# Editing a minibinder against a MoaD/ThiS family protein

The target was a MoaD/ThiS family protein from Verrucomicrobiales.

Target sequence: MVLKIILFSVLQDVAGEQQIEMEVPMCGCNVEELLQFLYGKWAELEKWDSVIRIAVEHDYVDRTFKLRDGHVVALMPPMQGG

Starting binder sequence: DLEKEILKIIEEKGLGSMVYFYFIEFVEAPDPTVKDVYDFLDVFAFAVSNSDDGEELYKKVKDLFWKLFDKLKKERQ

Every structure and binding outcome described here was predicted by computation, not measured.

## Round 1: F46M

Phe46, in the binder's third helix, lay against target Ile6, Phe8, His58 and Val72. Predicted binding after F46M was weaker, so the starting design remained the running best. Methionine kept the other contacts but lost Val72, suggesting that a broad ring filled this largely hydrophobic patch better than a flexible chain.

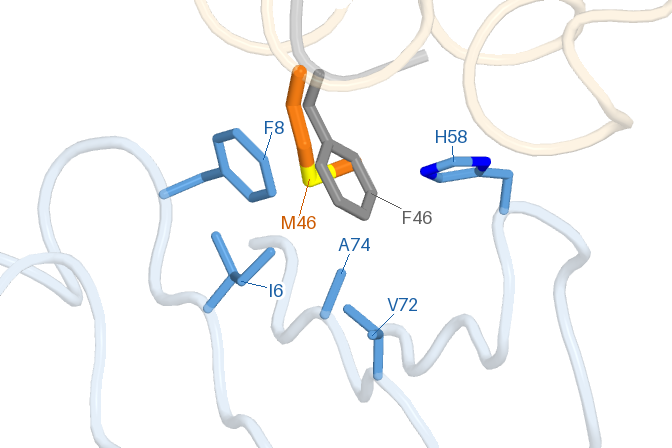
F46M beside target Ile6, Phe8, His58 and Val72, with the old side chain gray, the new one orange and target residues blue. The close-ups each come from a single predicted structure, whose polar contacts are dashed; the discussion ignores those that don't recur across predictions.

## Round 2: D39V

Asp39, in the same binder helix, hydrogen-bonded to target Ser9. For D39V, computed binding was lower, and the edit was dropped. Valine only grazed Ser9, and contacts shifted along the target's C-terminal tail. The lack of a side-chain hydrogen-bond acceptor probably contributed to the loss.

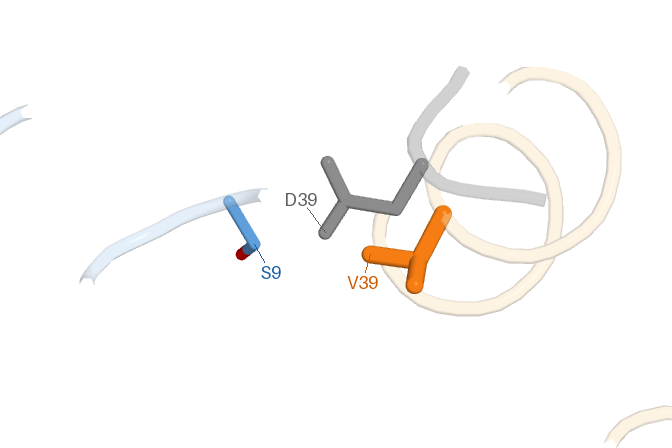
D39V beside target Ser9.

## Round 3: G16L, D39T and V43L

The binder's loop residue Gly16 brushed target His58 and Asp59, while Asp39 bonded to target Ser9 and Val43 rested against target Phe8 and Met76. All told, the variant was predicted to bind far more weakly and was discarded. It could not be placed reliably on the target. Crowding by either leucine was plausible, but no edit could be singled out.

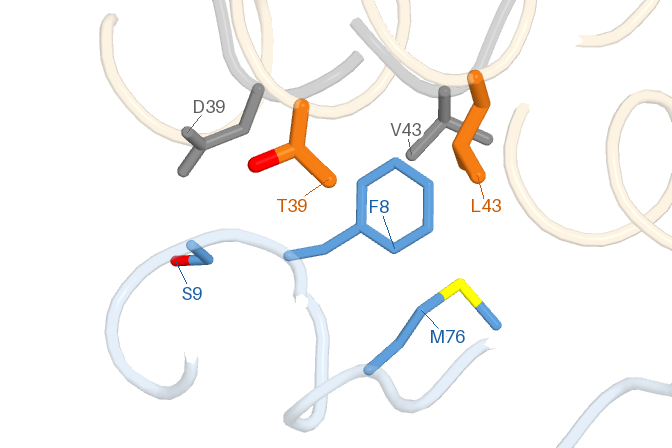
V43L and D39T with target Phe8, Ser9 and Met76.

## Round 4: E25L

Glu25, in the binder's second helix, formed a salt bridge with target Arg53, lay against target Met79 and hydrogen-bonded to its backbone. In predicted binding, the E25L variant was severely impaired, and it was not kept. No dependable binding geometry emerged, perhaps because leucine could supply neither polar interaction.

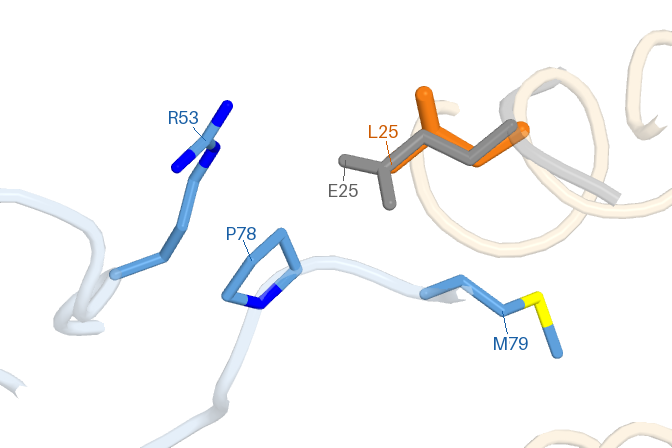
E25L near target Arg53, Pro78 and Met79.

## Round 5: E25L and K35V

This round replaced both Glu25, the binder's link to target Arg53 and Met79, and Lys35, which skimmed target Ser9 from the third helix. So edited, the binder was expected to engage the target far less readily, and the running best stood. Its placement was again uncertain. E25L alone had done similar damage, so little could be learned about K35V.

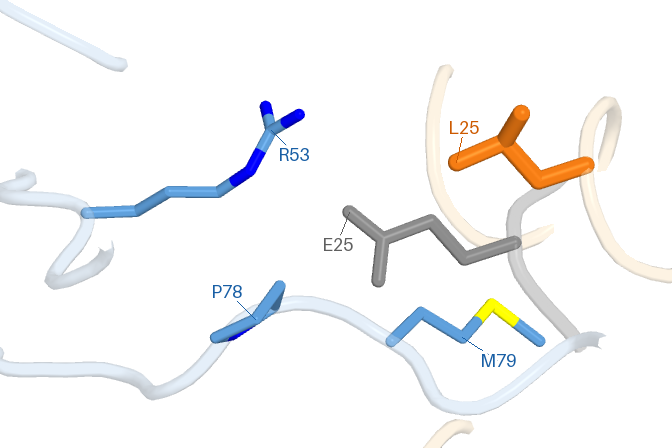
E25L, from the double variant, near target Arg53, Pro78 and Met79.

## Round 6: E25R

Here arginine replaced the binder glutamate that paired with target Arg53 and bonded to the Met79 backbone. Modelled binding after E25R was far weaker, and the edit was rejected. The model gave no trustworthy arrangement, but a positive charge in place of the carboxylate would probably have repelled Arg53.

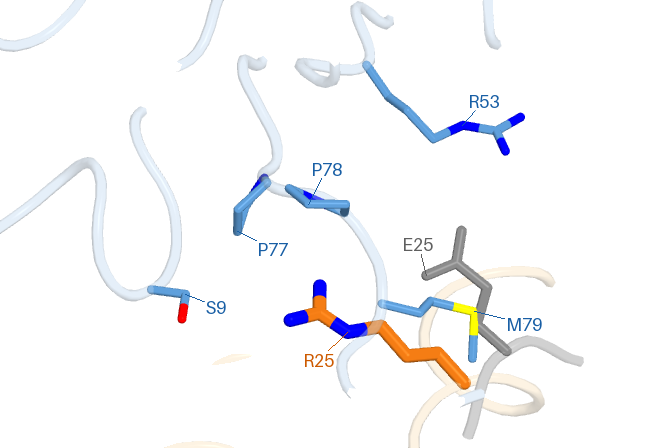
E25R with target Arg53, Pro77, Pro78 and Met79.

## Round 7: K35H

Binder Lys35 made only glancing contact with target Ser9. For K35H, predicted binding was roughly steady, and lysine was retained. Histidine touched Ser9 just as lightly, suggesting that little depended on this side chain.

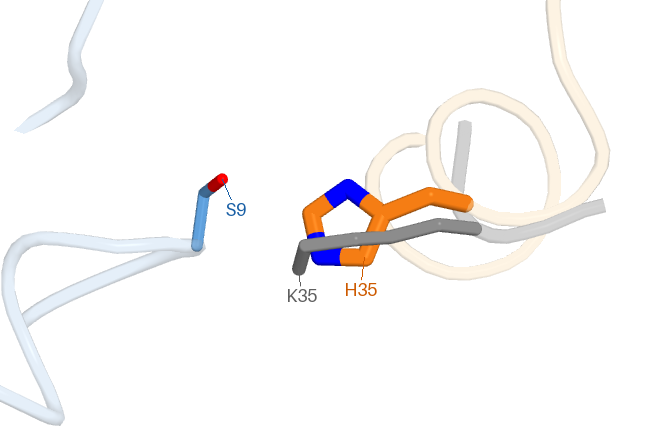
K35H beside target Ser9.

## Round 8: F46Y and S49E

Binder Phe46 covered target Ile6, Phe8, His58 and Val72, whereas Ser49, further along the helix, had no lasting target contact. Overall, the variant was predicted to bind more strongly and became the running best. Tyr46 preserved the ring's contacts, and Glu49 stayed clear of the target. The contacts therefore did not explain the gain, which could not be assigned to either edit.

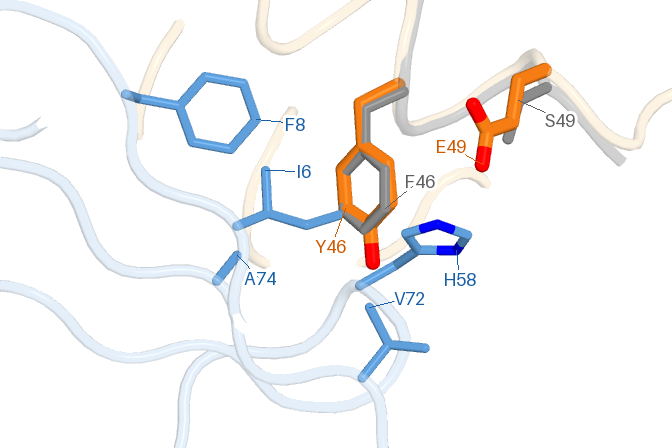
F46Y and S49E with target Ile6, Phe8, His58 and Val72.

## Round 9: S17P and D39E

Ser17, at the start of the binder's second helix, hydrogen-bonded to target His58, Asp59 and Tyr60, and binder Asp39 to target Ser9. In computed binding, the variant was greatly impaired, and neither edit was kept. Its position on the target was unresolved. Proline lacks both serine's hydroxyl and a backbone NH, so it may have broken that network, although the longer Glu39 could also have contributed.

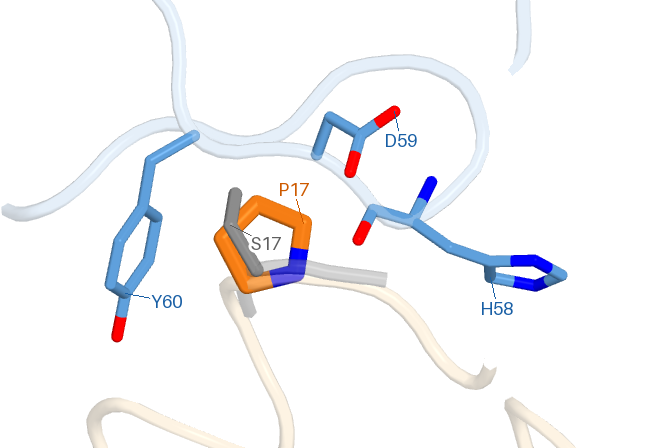
S17P, laid onto the earlier design's pose, with target His58, Asp59 and Tyr60.

## Round 10: M18F, Y22R and E25D

All three edits fell in the binder's second helix. Met18 nestled among target Ala55, His58, Tyr60 and Met76, with a backbone hydrogen bond to His58. Tyr22 touched target Met76 and Met79, and Glu25 engaged target Arg53, Pro78 and Met79. With these edits, the binder was expected to bind much less readily, so they were abandoned.

Phe18 kept its neighbours but lost the backbone bond. Arg22 gave up Met76 and bonded to the target's Pro77 backbone. Asp25, perhaps too short, lost the salt bridge, the Pro78 contact and the Met79 hydrogen bond. Any of these changes could have mattered.

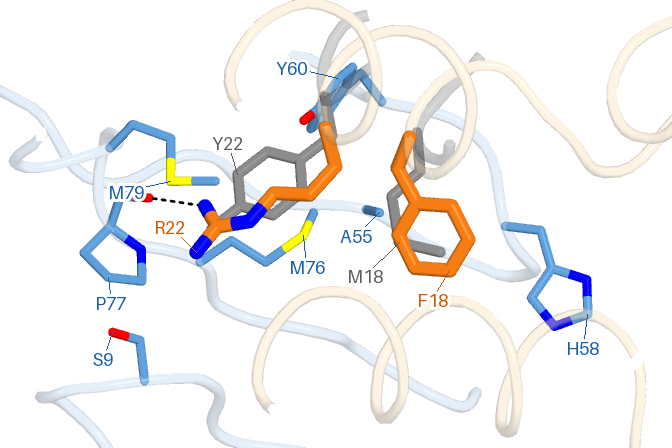
M18F and Y22R with target Ala55, His58, Tyr60, Met76, Pro77 and Met79.

## Round 11: A29L

Ala29, in the loop after the binder's second helix, scarcely reached target Gly81. Predicted binding after A29L was stronger, and this variant became the running best. Leucine lay against target Met79 and Gln80, while binder Asp36 lost Met79 and shifted its hydrogen bonding at Gln80. The larger nonpolar side chain probably helped by covering more of the target's tail.

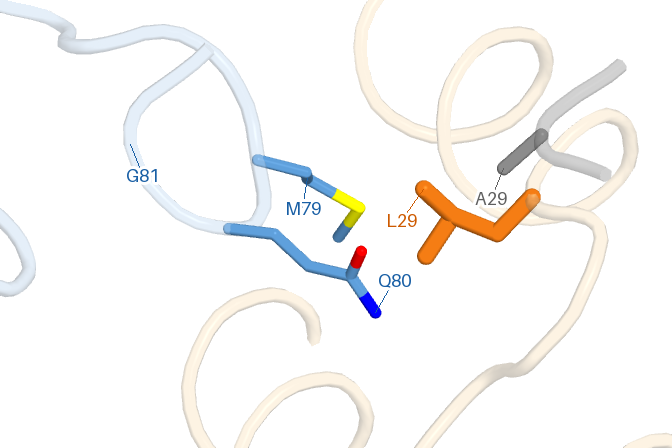
A29L with target Met79, Gln80 and Gly81.

## Round 12: E25M

In the new running best, binder Glu25 touched target Pro78 and Met79 and bonded to the Met79 backbone, although the Arg53 salt bridge was not evident. For E25M, modelled binding was lower, and glutamate stayed. Methionine preserved the packing but not the hydrogen bond. Together with the leucine, arginine and aspartate variants, this suggested that the site favored both glutamate's reach and its carboxylate.

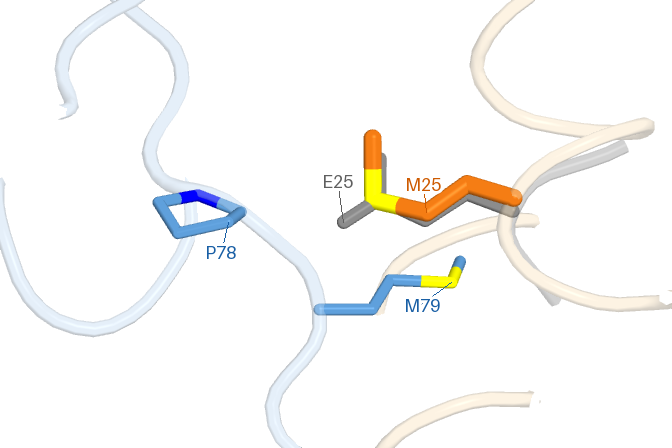
E25M beside target Pro78 and Met79.

## Round 13: M18I, L29E and K35I

Binder Met18 sat among target Ala55, His58, Tyr60 and Met76, Leu29 covered target Met79 and Gln80, and Lys35 now hydrogen-bonded to target Ser9. All told, the variant was predicted to bind far more weakly and was set aside. Ile18 traded Ala55 for target Asp59, Glu29 touched only target Gly81, and Ile35 lost Ser9. Poorer hydrophobic packing was a likely cause, but the edits' effects could not be separated.

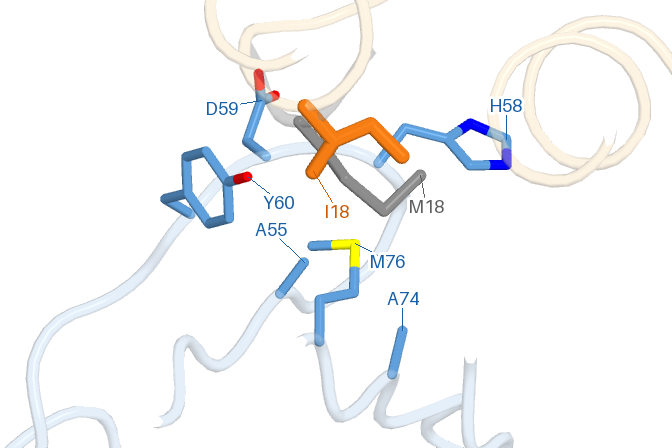
M18I with target Ala55, His58, Asp59, Tyr60 and Met76.

## Round 14: I6V, D36N and Y46F

The binder's own Ile6, in its first helix, lay away from the interface. Its Asp36, in the third helix, bonded to target Gln80, and its Tyr46 covered target Ile6, Phe8, His58 and Val72. Predicted binding was essentially unchanged, so the running best was retained. Val6 made no persistent contact, Asn36 bonded to the Gln80 backbone, and Phe46 kept tyrosine's partners. The tyrosine hydroxyl thus appeared dispensable, unless the other edits masked its loss.

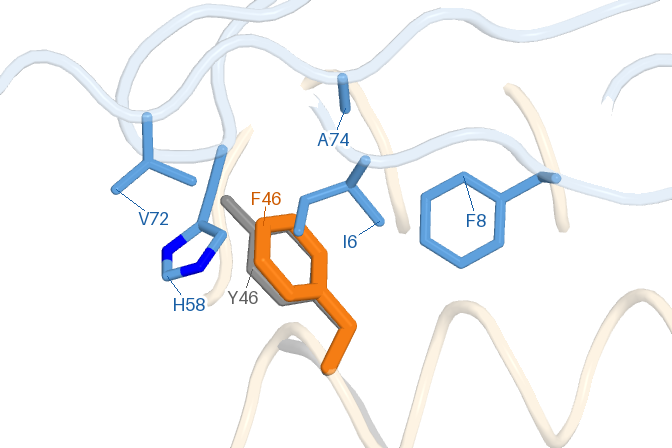
Y46F with target Ile6, Phe8, His58 and Val72.

## Round 15: D36E and D42L

In the binder's third helix, Asp36 touched and bonded to target Gln80, while Asp42 just brushed target Phe8. The edited binder was expected to bind much as before, and the pair was not adopted. Glu36 reached target Met79 and Gly81, bonding to the latter's backbone, but Leu42 remained marginal to Phe8. The tail apparently accommodated alternative polar contacts without any net benefit.

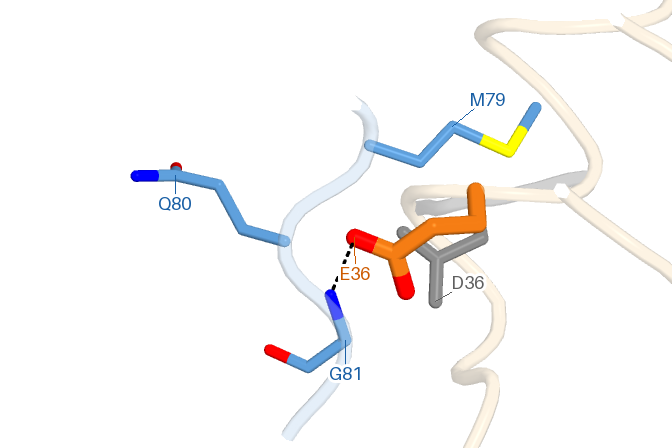
D36E with target Met79, Gln80 and Gly81.

## Round 16: M18Q, P32S and A47L

Binder Met18 contacted target Ala55, His58, Tyr60 and Met76. The binder's loop residue Pro32 grazed target Gln80, and its third-helix Ala47 grazed His58. Computed binding after these edits was weaker, and none was carried forward. Gln18 kept methionine's contacts, Ser32 left the target, and Leu47 settled against His58. Burying a polar amide among largely nonpolar neighbours may have been costly, as may loosening the loop, but neither was tested alone.

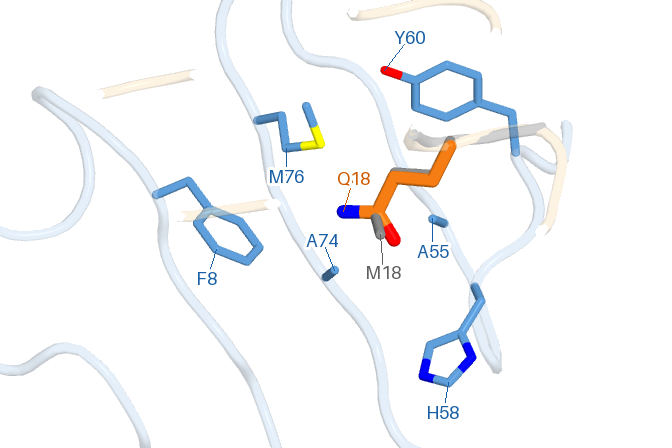
M18Q with target Ala55, His58, Tyr60 and Met76.

## Round 17: I24L, E28G and D52E

Ile24 and Glu28, in the binder's second helix, and Asp52, in a later loop, had no sustained target contacts. For this variant, predicted binding was higher, and it became the running best. The replacements also stayed off the target. Elsewhere, binder Ser17 regained a hydrogen bond to target Asp59, and the binder's tail contacts moved from target Gln80 towards Gly81 and Gly82. Similar shifts had accompanied variants that fared no better, so the gain remained unexplained.

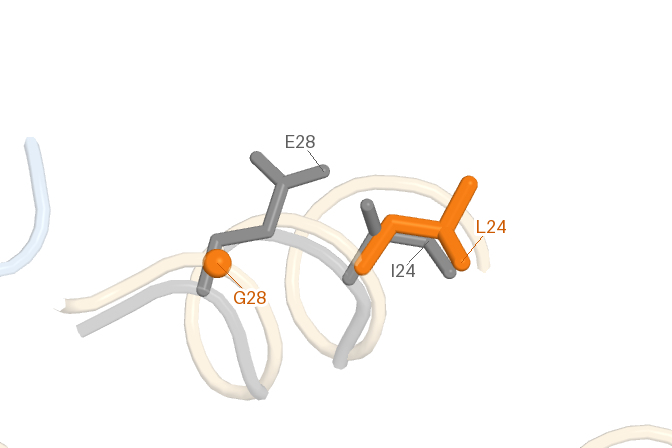
I24L and E28G, with no target residue close enough to be drawn.

## The final design

The last variant was the best overall, with a confidently modelled interface and far stronger predicted binding than the starting design. It carried I24L, E28G, A29L, F46Y, S49E and D52E.

Final binder sequence: DLEKEILKIIEEKGLGSMVYFYFLEFVGLPDPTVKDVYDFLDVFAYAVENSEDGEELYKKVKDLFWKLFDKLKKERQ

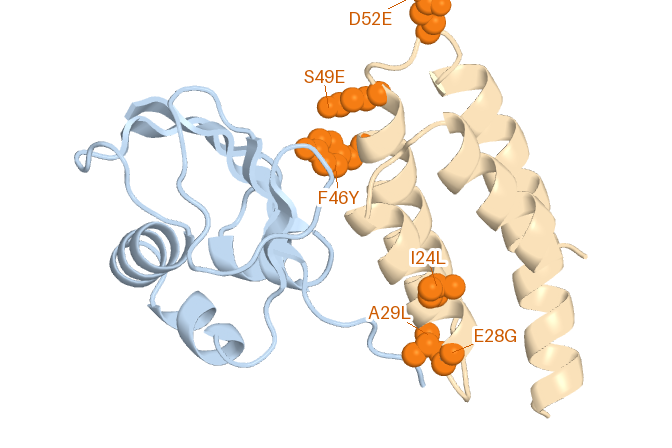
The final complex, with the target pale blue, the binder pale orange and side chains that differ from the start as orange spheres.

## What the target wants from a binder

The predictions favored an aromatic ring at binder position 46, against target Ile6, Phe8, His58 and Val72, and leucine over alanine at 29, against target Met79. Among polar contacts, they favored glutamate at 25, for target Arg53 and the Met79 backbone, and aspartate at 39, for target Ser9.

Evidence from combined edits supported, less firmly, keeping binder Ser17 for hydrogen bonds to target His58, Asp59 and Tyr60, Met18 for the adjoining hydrophobic patch, and Tyr22 and Val43 against target Met76. The binder's Phe21 and Phe26 contacted target Tyr60 and Met79, respectively, but were never varied. Binder positions 35, 36 and 42 tolerated some substitution.

The predictions argued against nonpolar or positive side chains at binder position 25, valine at 39 and methionine at 46. Proline at 17 and an acid at 29 were also suspect, although each appeared only alongside other edits.